# Mutating a minibinder against a Rieske domain-containing protein

The target is a Rieske domain-containing protein from Flavobacteriaceae.

Target sequence: MERKEFLRTLGAGAAFAVAFPCVQGCTKGPGLETEPVPTGVDFTIDLSGPDGDALSGNGDFIIRNYVVIARNLAGDFVAASQVCSHQQTPEVRFVESQGGIFQCATHGSQFAQDGTPLNSVTSNPLKIFQTALNGDQLRVFE

Starting binder: QSIPERQAARFAAMADRIAKEATLEDLERERDLLLAMVKNSLLSRQEKAEFYYPIMGMYRKRLRELLAAQ

Predicted starting complex, target first:
């Protein structure tokens, strides 16, 4: 594996999995740690600051207020619930595979950018939020 | 939600260090240090996610700049 390929493989959210590999599995408690699906979402990301740097490349994403905000492979902004539609774990991230998808780390649910399920882990669509860019202000809302 | 506000100063400081790395080797070392700091912090899981992903985005920005300069 070339060093550049290794670095690219780690960039699309793989580093979060490395950093937090045990949190969800270490407790083996009575159930999954779950969160409510976010509602009433309306906030703005200032792209002129550090969040803009963090979203500067296609495939980049951040998490804010239980929302995954990503710049997709076409350079457009998309936003989805961090809380998975399968069993409500807050483990959804954006990954570059399959042309850019939302994927939950808990059981591997995969969703298209419109929220449509892509595998058989769940049939429940992922909640998608609207984005609107005005200058350097990215509004994320429903 | 106050988490992003408390992290702003740390974020800016980490962003400044990442933006200055001149070689791929030094940038990779800084990434590994950041991963270790997050892993060993007392932040909640959600705080770690909101802190970690923007820093990794800035790491990827610097990585692209260094690769383009080769």
């Amino acid at each position: 594996m070339e060093r550049k390929e290794f670095l690219r493989t780690l960039g699309a959210g793989a580093a979060f999995a490395v950093a937090f590999p045990c949190v969800q599995g270490c407790t083996k408690g009575p159930g999954l740690e779950t969160e409510p699906v976010p509602t009433g979402v309306d906030f703005t990301i200032d792209l002129s600051g550090p969040d803009g740097d963090a979203l500067s490349g296609n495939g980049d994403f951040i998490i804010r207020n239980y929302v995954v905000i990503a710049r997709n492979l076409a350079g457009d902004f998309v936003a989805a619930s961090q809380v998975c539609s399968h069993q409500q774990t807050p483990e959804v991230r954006f990954v570059e595979s399959q042309g850019g998808i939302f994927q939950c780390a808990t059981h591997g649910s995969q969703f298209a950018q419109d929220g449509t399920p892509l595998n058989s882990v769940t049939s429940n669509p992922l909640k998608i939020f609207q984005t609107a860019l005005n200058g350097d202000q990215l509004r994320v809302f429903e | 939600q106050s988490i992003p506000e408390r992290q702003a100063a740390r974020f800016a400081a980490m962003a400044d260090r990442i933006a200055k790395e001149a070689t791929l080797e030094d940038l990779e070392r800084e990434r590994d240090l950041l991963l270790a700091m997050v892993k060993n912090s007392l932040l909640s899981r959600q705080e770690k996610a909101e802190f970690y992903y923007p820093i990794m985005g800035m790491y990827r920005k610097r990585l692209r700049e260094l690769l383009a300069a080769q």

Every structure and binding outcome here is a computational prediction, and none comes from an assay.

## Candidate 1: R45L and L63I

The starting binder is our first reference, and both mutations lie in its third helix. R45 rests against the target's loop residue P90 and forms a salt bridge with the neighboring E91, while L63 touches target L7.

Predicted affinity falls sharply, and the binder has no reliable placement on the target. Leucine cannot pair with a glutamate, so the lost salt bridge is a plausible cause, though L63I may contribute.

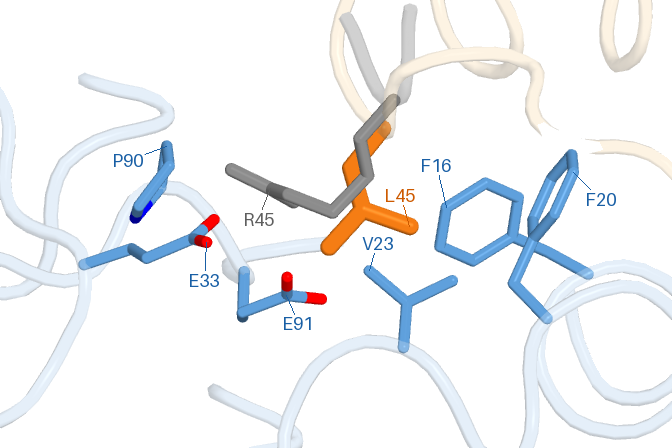
R45L overlaid on the reference pose near target P90 and E91, with the old side chain gray, the new one orange and target residues blue. In every panel, a dashed line is a polar contact in that particular model; the description keeps to bonds found in a majority of the models.

## Candidate 2: Q46N and E50D

Two helix 3 side chains each lose a methylene. Q46 lies against target Y66 and hydrogen-bonds to target Q82; E50 contacts target I63 and hydrogen-bonds to the backbone of target N65.

The result is a large fall in predicted affinity, with no dependable pose. Since the functional groups are preserved, reach may be what matters at one or both positions.

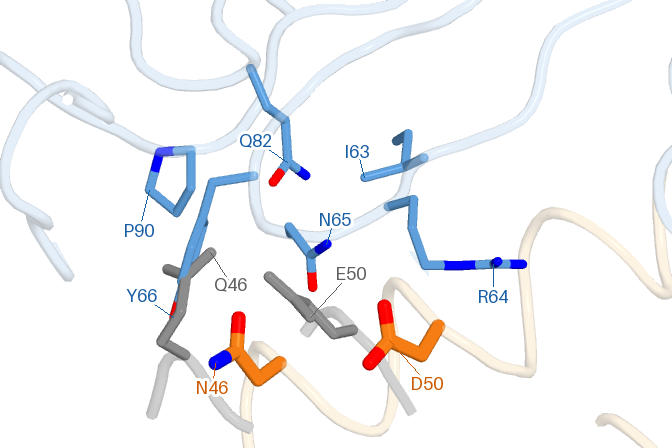
Q46N and E50D beside target I63, N65, Y66 and Q82.

## Candidate 3: P54W

Binder P54, within helix 3, sits against I62 on a target strand. Here it becomes tryptophan.

Predicted affinity drops steeply, leaving no trustworthy complex to inspect. Replacing proline changes both bulk and backbone preference, and this particular sequence may not settle into an arrangement that accommodates the indole.

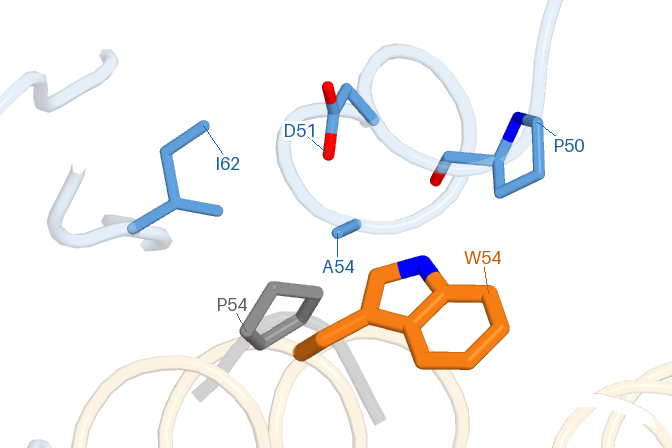
P54W superposed on the reference pose, among target P50, D51, A54 and I62.

## Candidate 4: E28I, E50D and P54A

E28, in binder helix 2, only grazes target F6. In helix 3, E50 meets target I63 and N65, and P54 meets target I62.

Together these mutations lower predicted affinity greatly, and the pose is uncertain. E50D has now appeared in two losses, which casts suspicion on the shorter acid without isolating it.

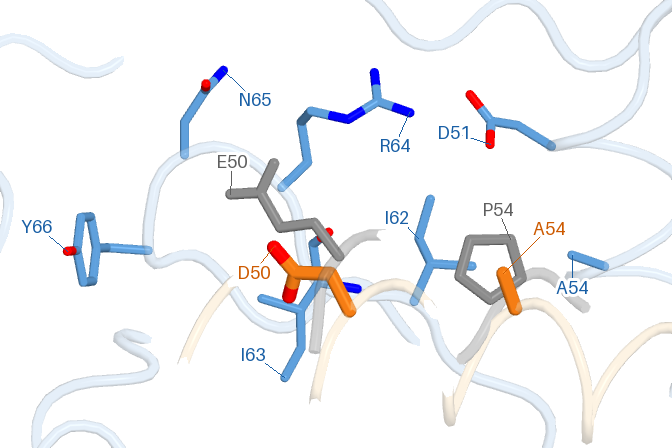
E50D and P54A on the reference pose, near target I62, I63 and N65.

## Candidate 5: F11W, A49E and R64M

F11, in binder helix 1, has no consistent partner. In helix 3, A49 brushes target I63 and Q82, while R64 hydrogen-bonds to target S56 and pairs with target D60.

Predicted affinity falls far below the reference, and no clear binding mode emerges. Methionine cannot reproduce the arginine's polar contacts, but the added bulk or charge at the other sites could also be responsible.

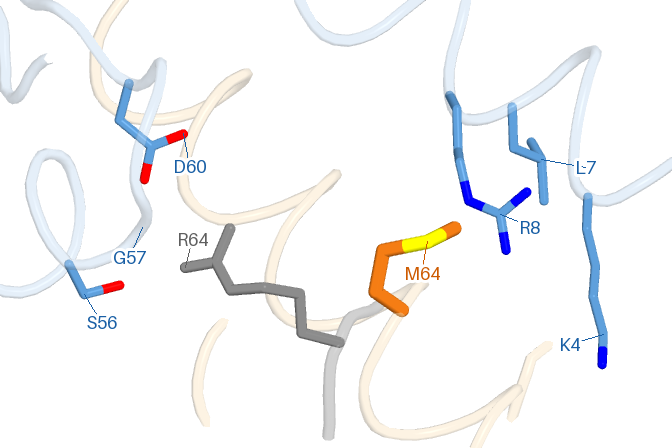
R64M placed on the reference pose beside target S56 and D60.

## Candidate 6: F11I, R31E and E50R

Two charge reversals accompany a mutation at the binder's unengaged F11. R31, in helix 2, lightly touches target L10, and E50 contacts target I63 and the N65 backbone.

The loss in predicted affinity is large, with the docking unresolved. Arginine cannot accept a hydrogen bond as glutamate does, so disruption at binder position 50 is one reasonable guess.

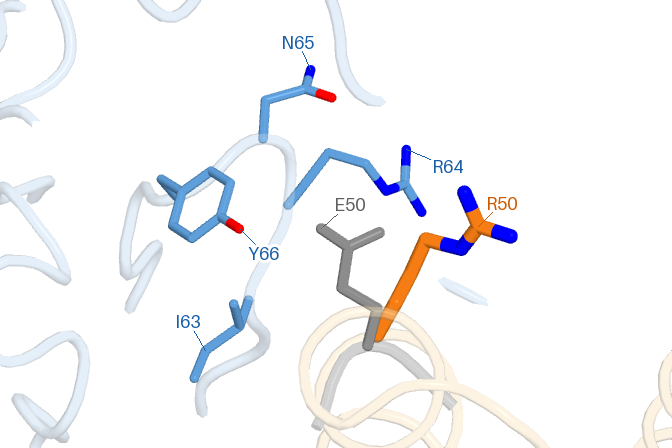
E50R overlaid on the reference pose, facing target I63, R64, N65 and Y66.

## Candidate 7: K48M and K61R

Of these two helix 3 lysines, K48 makes no lasting contact, whereas K61 lies against target D53 and S56 and forms a salt bridge with the aspartate.

Predicted affinity falls heavily, and the binder cannot be placed with confidence. Arginine keeps the charge at 61, so its shape or the loss of lysine at 48 may be the difficulty.

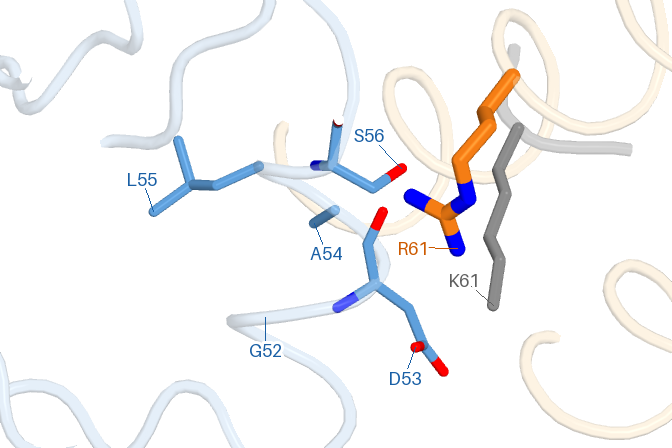
K61R on the reference pose, next to target D53 and S56.

## Candidate 8: M56L and R60L

Both helix 3 positions become leucine. M56 has no regular target partner, while R60 pairs with D60 on a target strand.

A steep fall in predicted affinity follows, without a credible pose. Removing the charge opposite target D60 seems the likelier cause, although the two mutations are not separated.

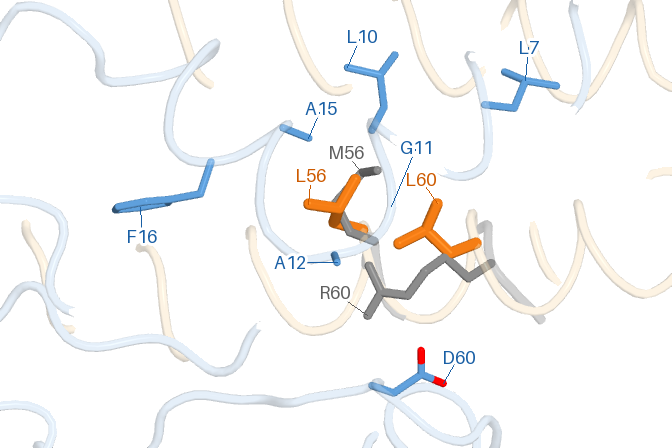
M56L and R60L superposed on the reference pose, with target L7, F16 and D60.

## Candidate 9: P4E, K48W and L67D

P4 belongs to binder helix 1, and K48 and L67 to helix 3. None holds a persistent contact with the target.

Predicted affinity nevertheless falls sharply, and the placement becomes unreliable. The contacts do not explain this result.

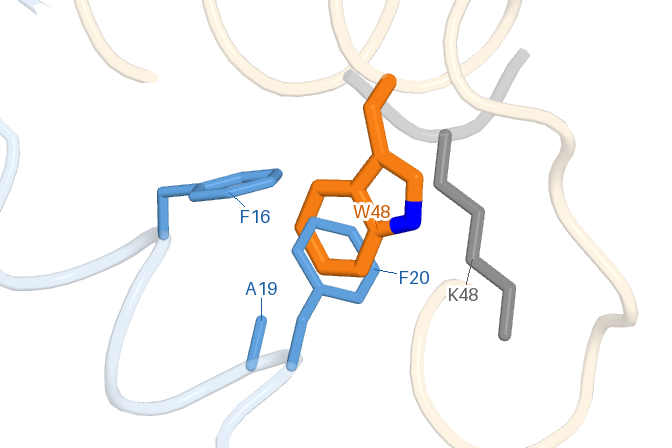
K48W placed on the reference pose near target F16, A19 and F20.

## Candidate 10: R64H

This single mutation replaces the arginine late in helix 3 that reaches target S56 and D60.

On its own it causes a large fall in predicted affinity, with no well-defined complex. Histidine is shorter and mostly neutral, so it probably cannot supply the polar contacts that arginine makes in this pose.

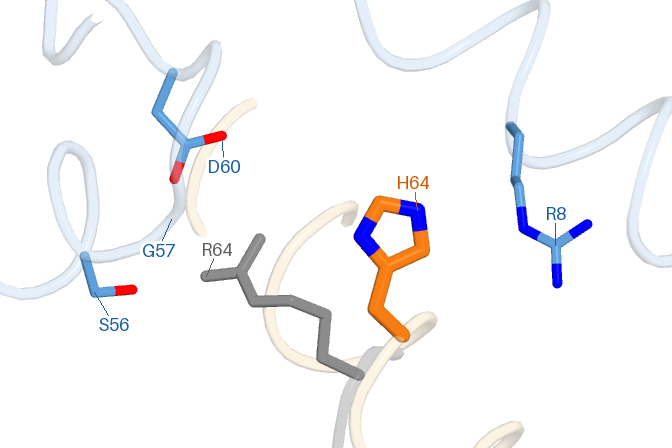
R64H on the reference pose, beside target S56, G57 and D60.

## Candidate 11: R45I, K61A and R64K

Three salt-bridging residues of helix 3 change together. Binder R45, K61 and R64 pair with target E91, D53 and D60, respectively.

Predicted affinity ends up far lower, and no pose is convincing. Isoleucine and alanine remove two positive charges facing acidic residues, which could be enough. Whether lysine alone would serve at 64 remains open.

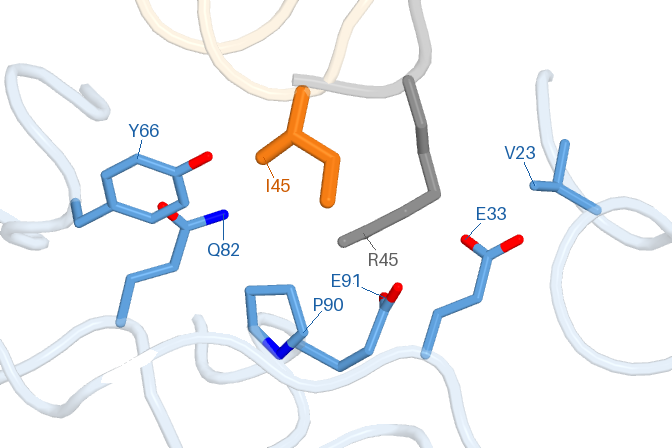
R45I overlaid on the reference pose near target E33, P90 and E91.

## Candidate 12: Q1K, K48G and Y53F

Neither the binder's N-terminal Q1 nor its K48 has a stable contact. Y53, in helix 3, lies against the target's strand residues F61 and I63.

This combination brings predicted affinity down a long way and leaves the pose undetermined. Phenylalanine retains the ring, so the missing hydroxyl or a helix loosened by glycine could be at fault.

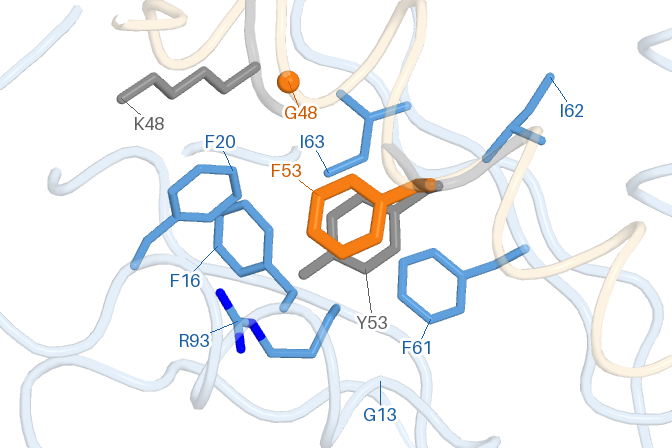
Y53F and K48G on the reference pose, with target F20, F61, I63 and R93.

## Candidate 13: K39M

K39 sits in binder helix 2 and has no sustained contact with the target. Methionine offers a similarly flexible chain without the charge.

Predicted affinity rises greatly, and this candidate becomes the reference. M39 settles against target F20 as the binder shifts. Binder A15 now meets target P50, and binder R45 meets target F16, though it also approaches the like-charged target R93. Binder R64 loses its salt bridge to target D60. The added nonpolar packing apparently outweighs these electrostatic costs.

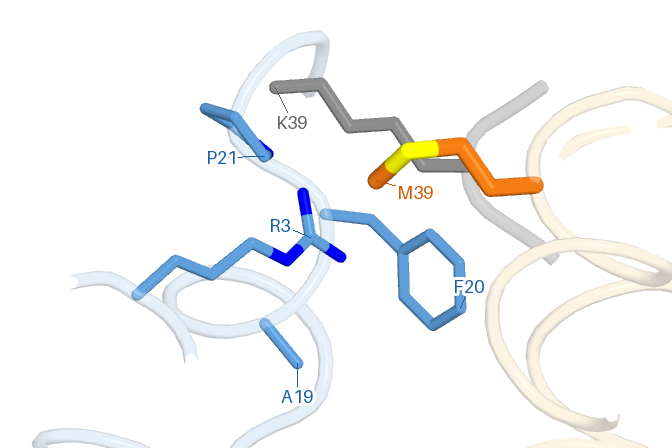
K39M beside target A19, F20 and P21.

## Candidate 14: R31A and P54W

With K39M in place, R31 of helix 2 makes only glancing contact with target L7, and binder P54 still rests on target I62.

The pair gives a large rise in predicted affinity, and both are carried forward. In a shifted pose, W54 lies against target P50 and A54 and hydrogen-bonds to target D51, while A31 has no steady partner. Binder Y53 and M56 pick up target F20 and F16, respectively. On the other side of the ledger, binder F11 and A15 leave target P50, binder R45 leaves target F16, and binder D16 nears the like-charged target D53.

An indole suits this helical patch, offering a broad face and a hydrogen-bond donor. Yet P54W alone was very damaging in candidate 3, so its value seems to depend on K39M, R31A or both.

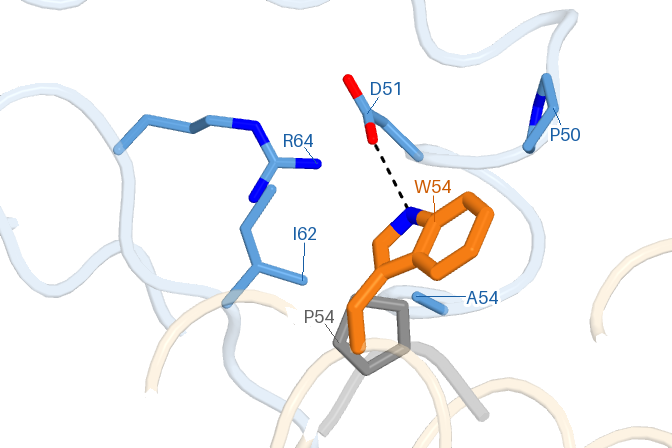
P54W among target P50, D51, A54 and I62.

## Candidate 15: A49I and Y52H

In the new reference, both helix 3 residues touch target F20, and Y52 also touches target P21.

Predicted affinity is essentially unchanged, so the reference stays. The binder moves, leaving I49 skimming target I63, Q82, P90 and E91, while H52 contacts target F16 and hydrogen-bonds to its backbone. Binder R60 loses contact with target A12. The gains and losses appear to cancel.

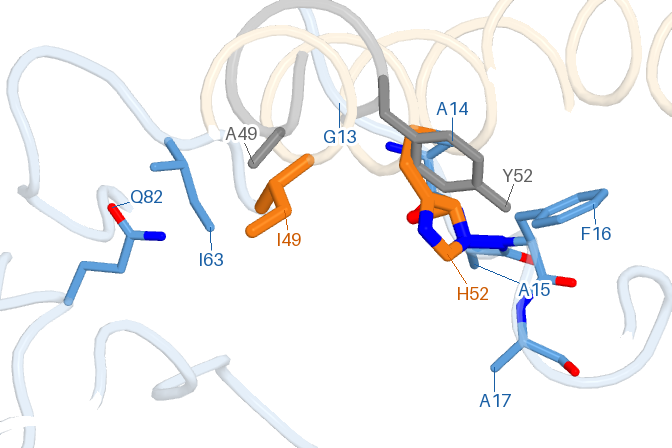
A49I and Y52H with target F16, I63 and Q82.

## Candidate 16: R45Y and Y52H

Binder R45 holds its salt bridge to target E91, and binder Y52 lies against target F20 and P21.

Here predicted affinity falls steeply. The pose changes, with Y45 against target F20 and C22 and H52 lacking a consistent partner. Binder M56 and M58 lose their packing on target F16 and P50, respectively. Because Y52H was tolerated in candidate 15, suspicion falls on losing the arginine, consistent with candidates 1 and 11, though none changes R45 alone.

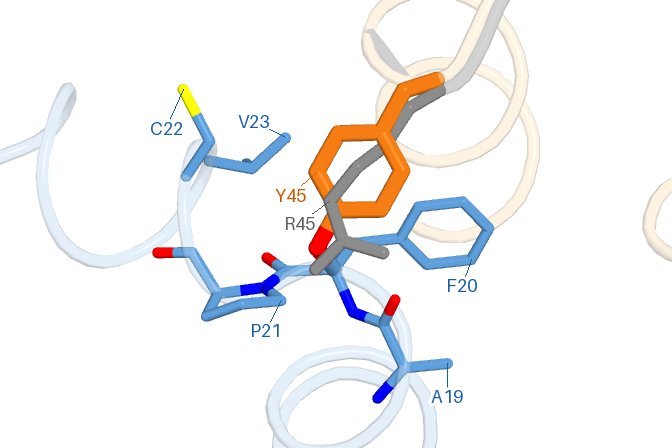
R45Y near target F20 and C22, with the old binder laid onto the new pose.

## Candidate 17: L63Y

L63, toward the end of helix 3, touches target A12 in the reference. Tyrosine puts a larger, more polar group there.

Predicted affinity falls, and leucine is retained. Y63 contacts target G11 in a shifted pose. The hydrogen bond from binder W54 moves from target D51 to the backbone of target P50, and binder M56 leaves target F16. Binder R60 gains a salt bridge to target E96, but the ring seems to displace more useful contacts than it creates.

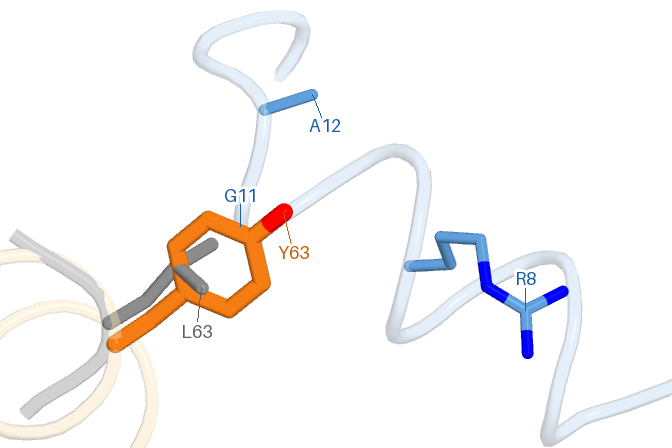
L63Y beside target R8, G11 and A12.

## Candidate 18: Y52H, M56E and M58R

All three mutations make helix 3 more polar. Y52 touches target F20 and P21, M56 touches target F16, and M58 lies across target P50, D53 and A54.

Predicted affinity rises, and all three are kept. The binder shifts so that H52 meets target G11 and E56 forms a salt bridge with target R8. R58 preserves the packing on target P50 and A54 while pairing with target D53, which also gains a salt bridge from binder K61. Binder D16 moves away from that aspartate, and binder M39 and Y53 release target F20.

Better charge complementarity probably compensates for the lost hydrophobic contacts, although no single mutation can take the credit.

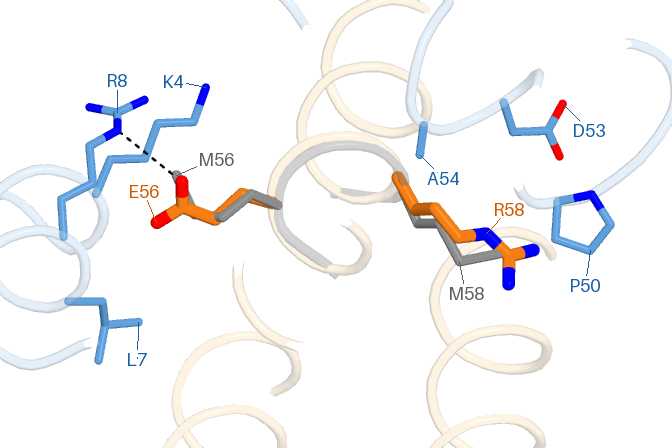
M56E and M58R with target R8, P50, D53 and A54, the old binder laid onto the new pose.

## The resulting design

Candidate 18 is the best overall, carrying R31A, K39M, Y52H, P54W, M56E and M58R. Its predicted affinity is far above that of the starting binder, and its interface is modelled with confidence.

Final binder: QSIPERQAARFAAMADRIAKEATLEDLEREADLLLAMVMNSLLSRQEKAEFHYWIEGRYRKRLRELLAAQ

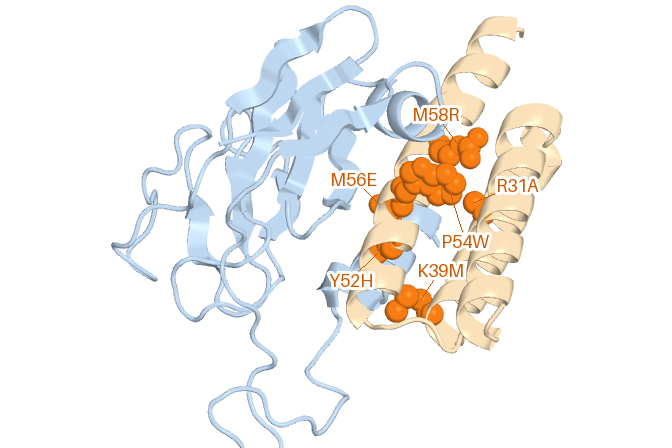
The whole final complex, with the target pale blue, the binder pale orange and side chains that differ from the start as orange spheres.

## What this target wants from a binder

The predictions favor an interface carried by helix 3, with aromatic residues at its center. Binder Y53 covers target F61 and I63 and hydrogen-bonds to target R93. Binder W54 fits against target P50, D51 and A54, though tryptophan is favored only alongside other mutations. Nearby, binder Q46 reaches target Y66 and Q82, and binder E50 reaches target I63; both seem best left at full length.

Around this center, the models prefer long side chains of complementary charge. Binder R45 pairs with target E33 and E91, binder R58 and K61 with target D53, and binder R60 and R64 with target D60, the R64 bridge being present again in the final complex. The target's basic N-terminal helix takes acids, with binder D32 opposite its R3 and binder E56 opposite its R8, although binder R60 also lies close to that R8. Binder E28, A31, L35 and Y59 add packing along the same target helix.

Methionine at binder position 39 gives the only isolated gain in predicted affinity, yet its contact with target F20 does not survive, so contacts need rechecking whenever the pose moves. The predictions argue directly against histidine at binder position 64 and tyrosine at 63. Less directly, because those mutations came in groups, they disfavor removing the positive charges at 45, 60 and 61, and shortening or reversing the acid at 50.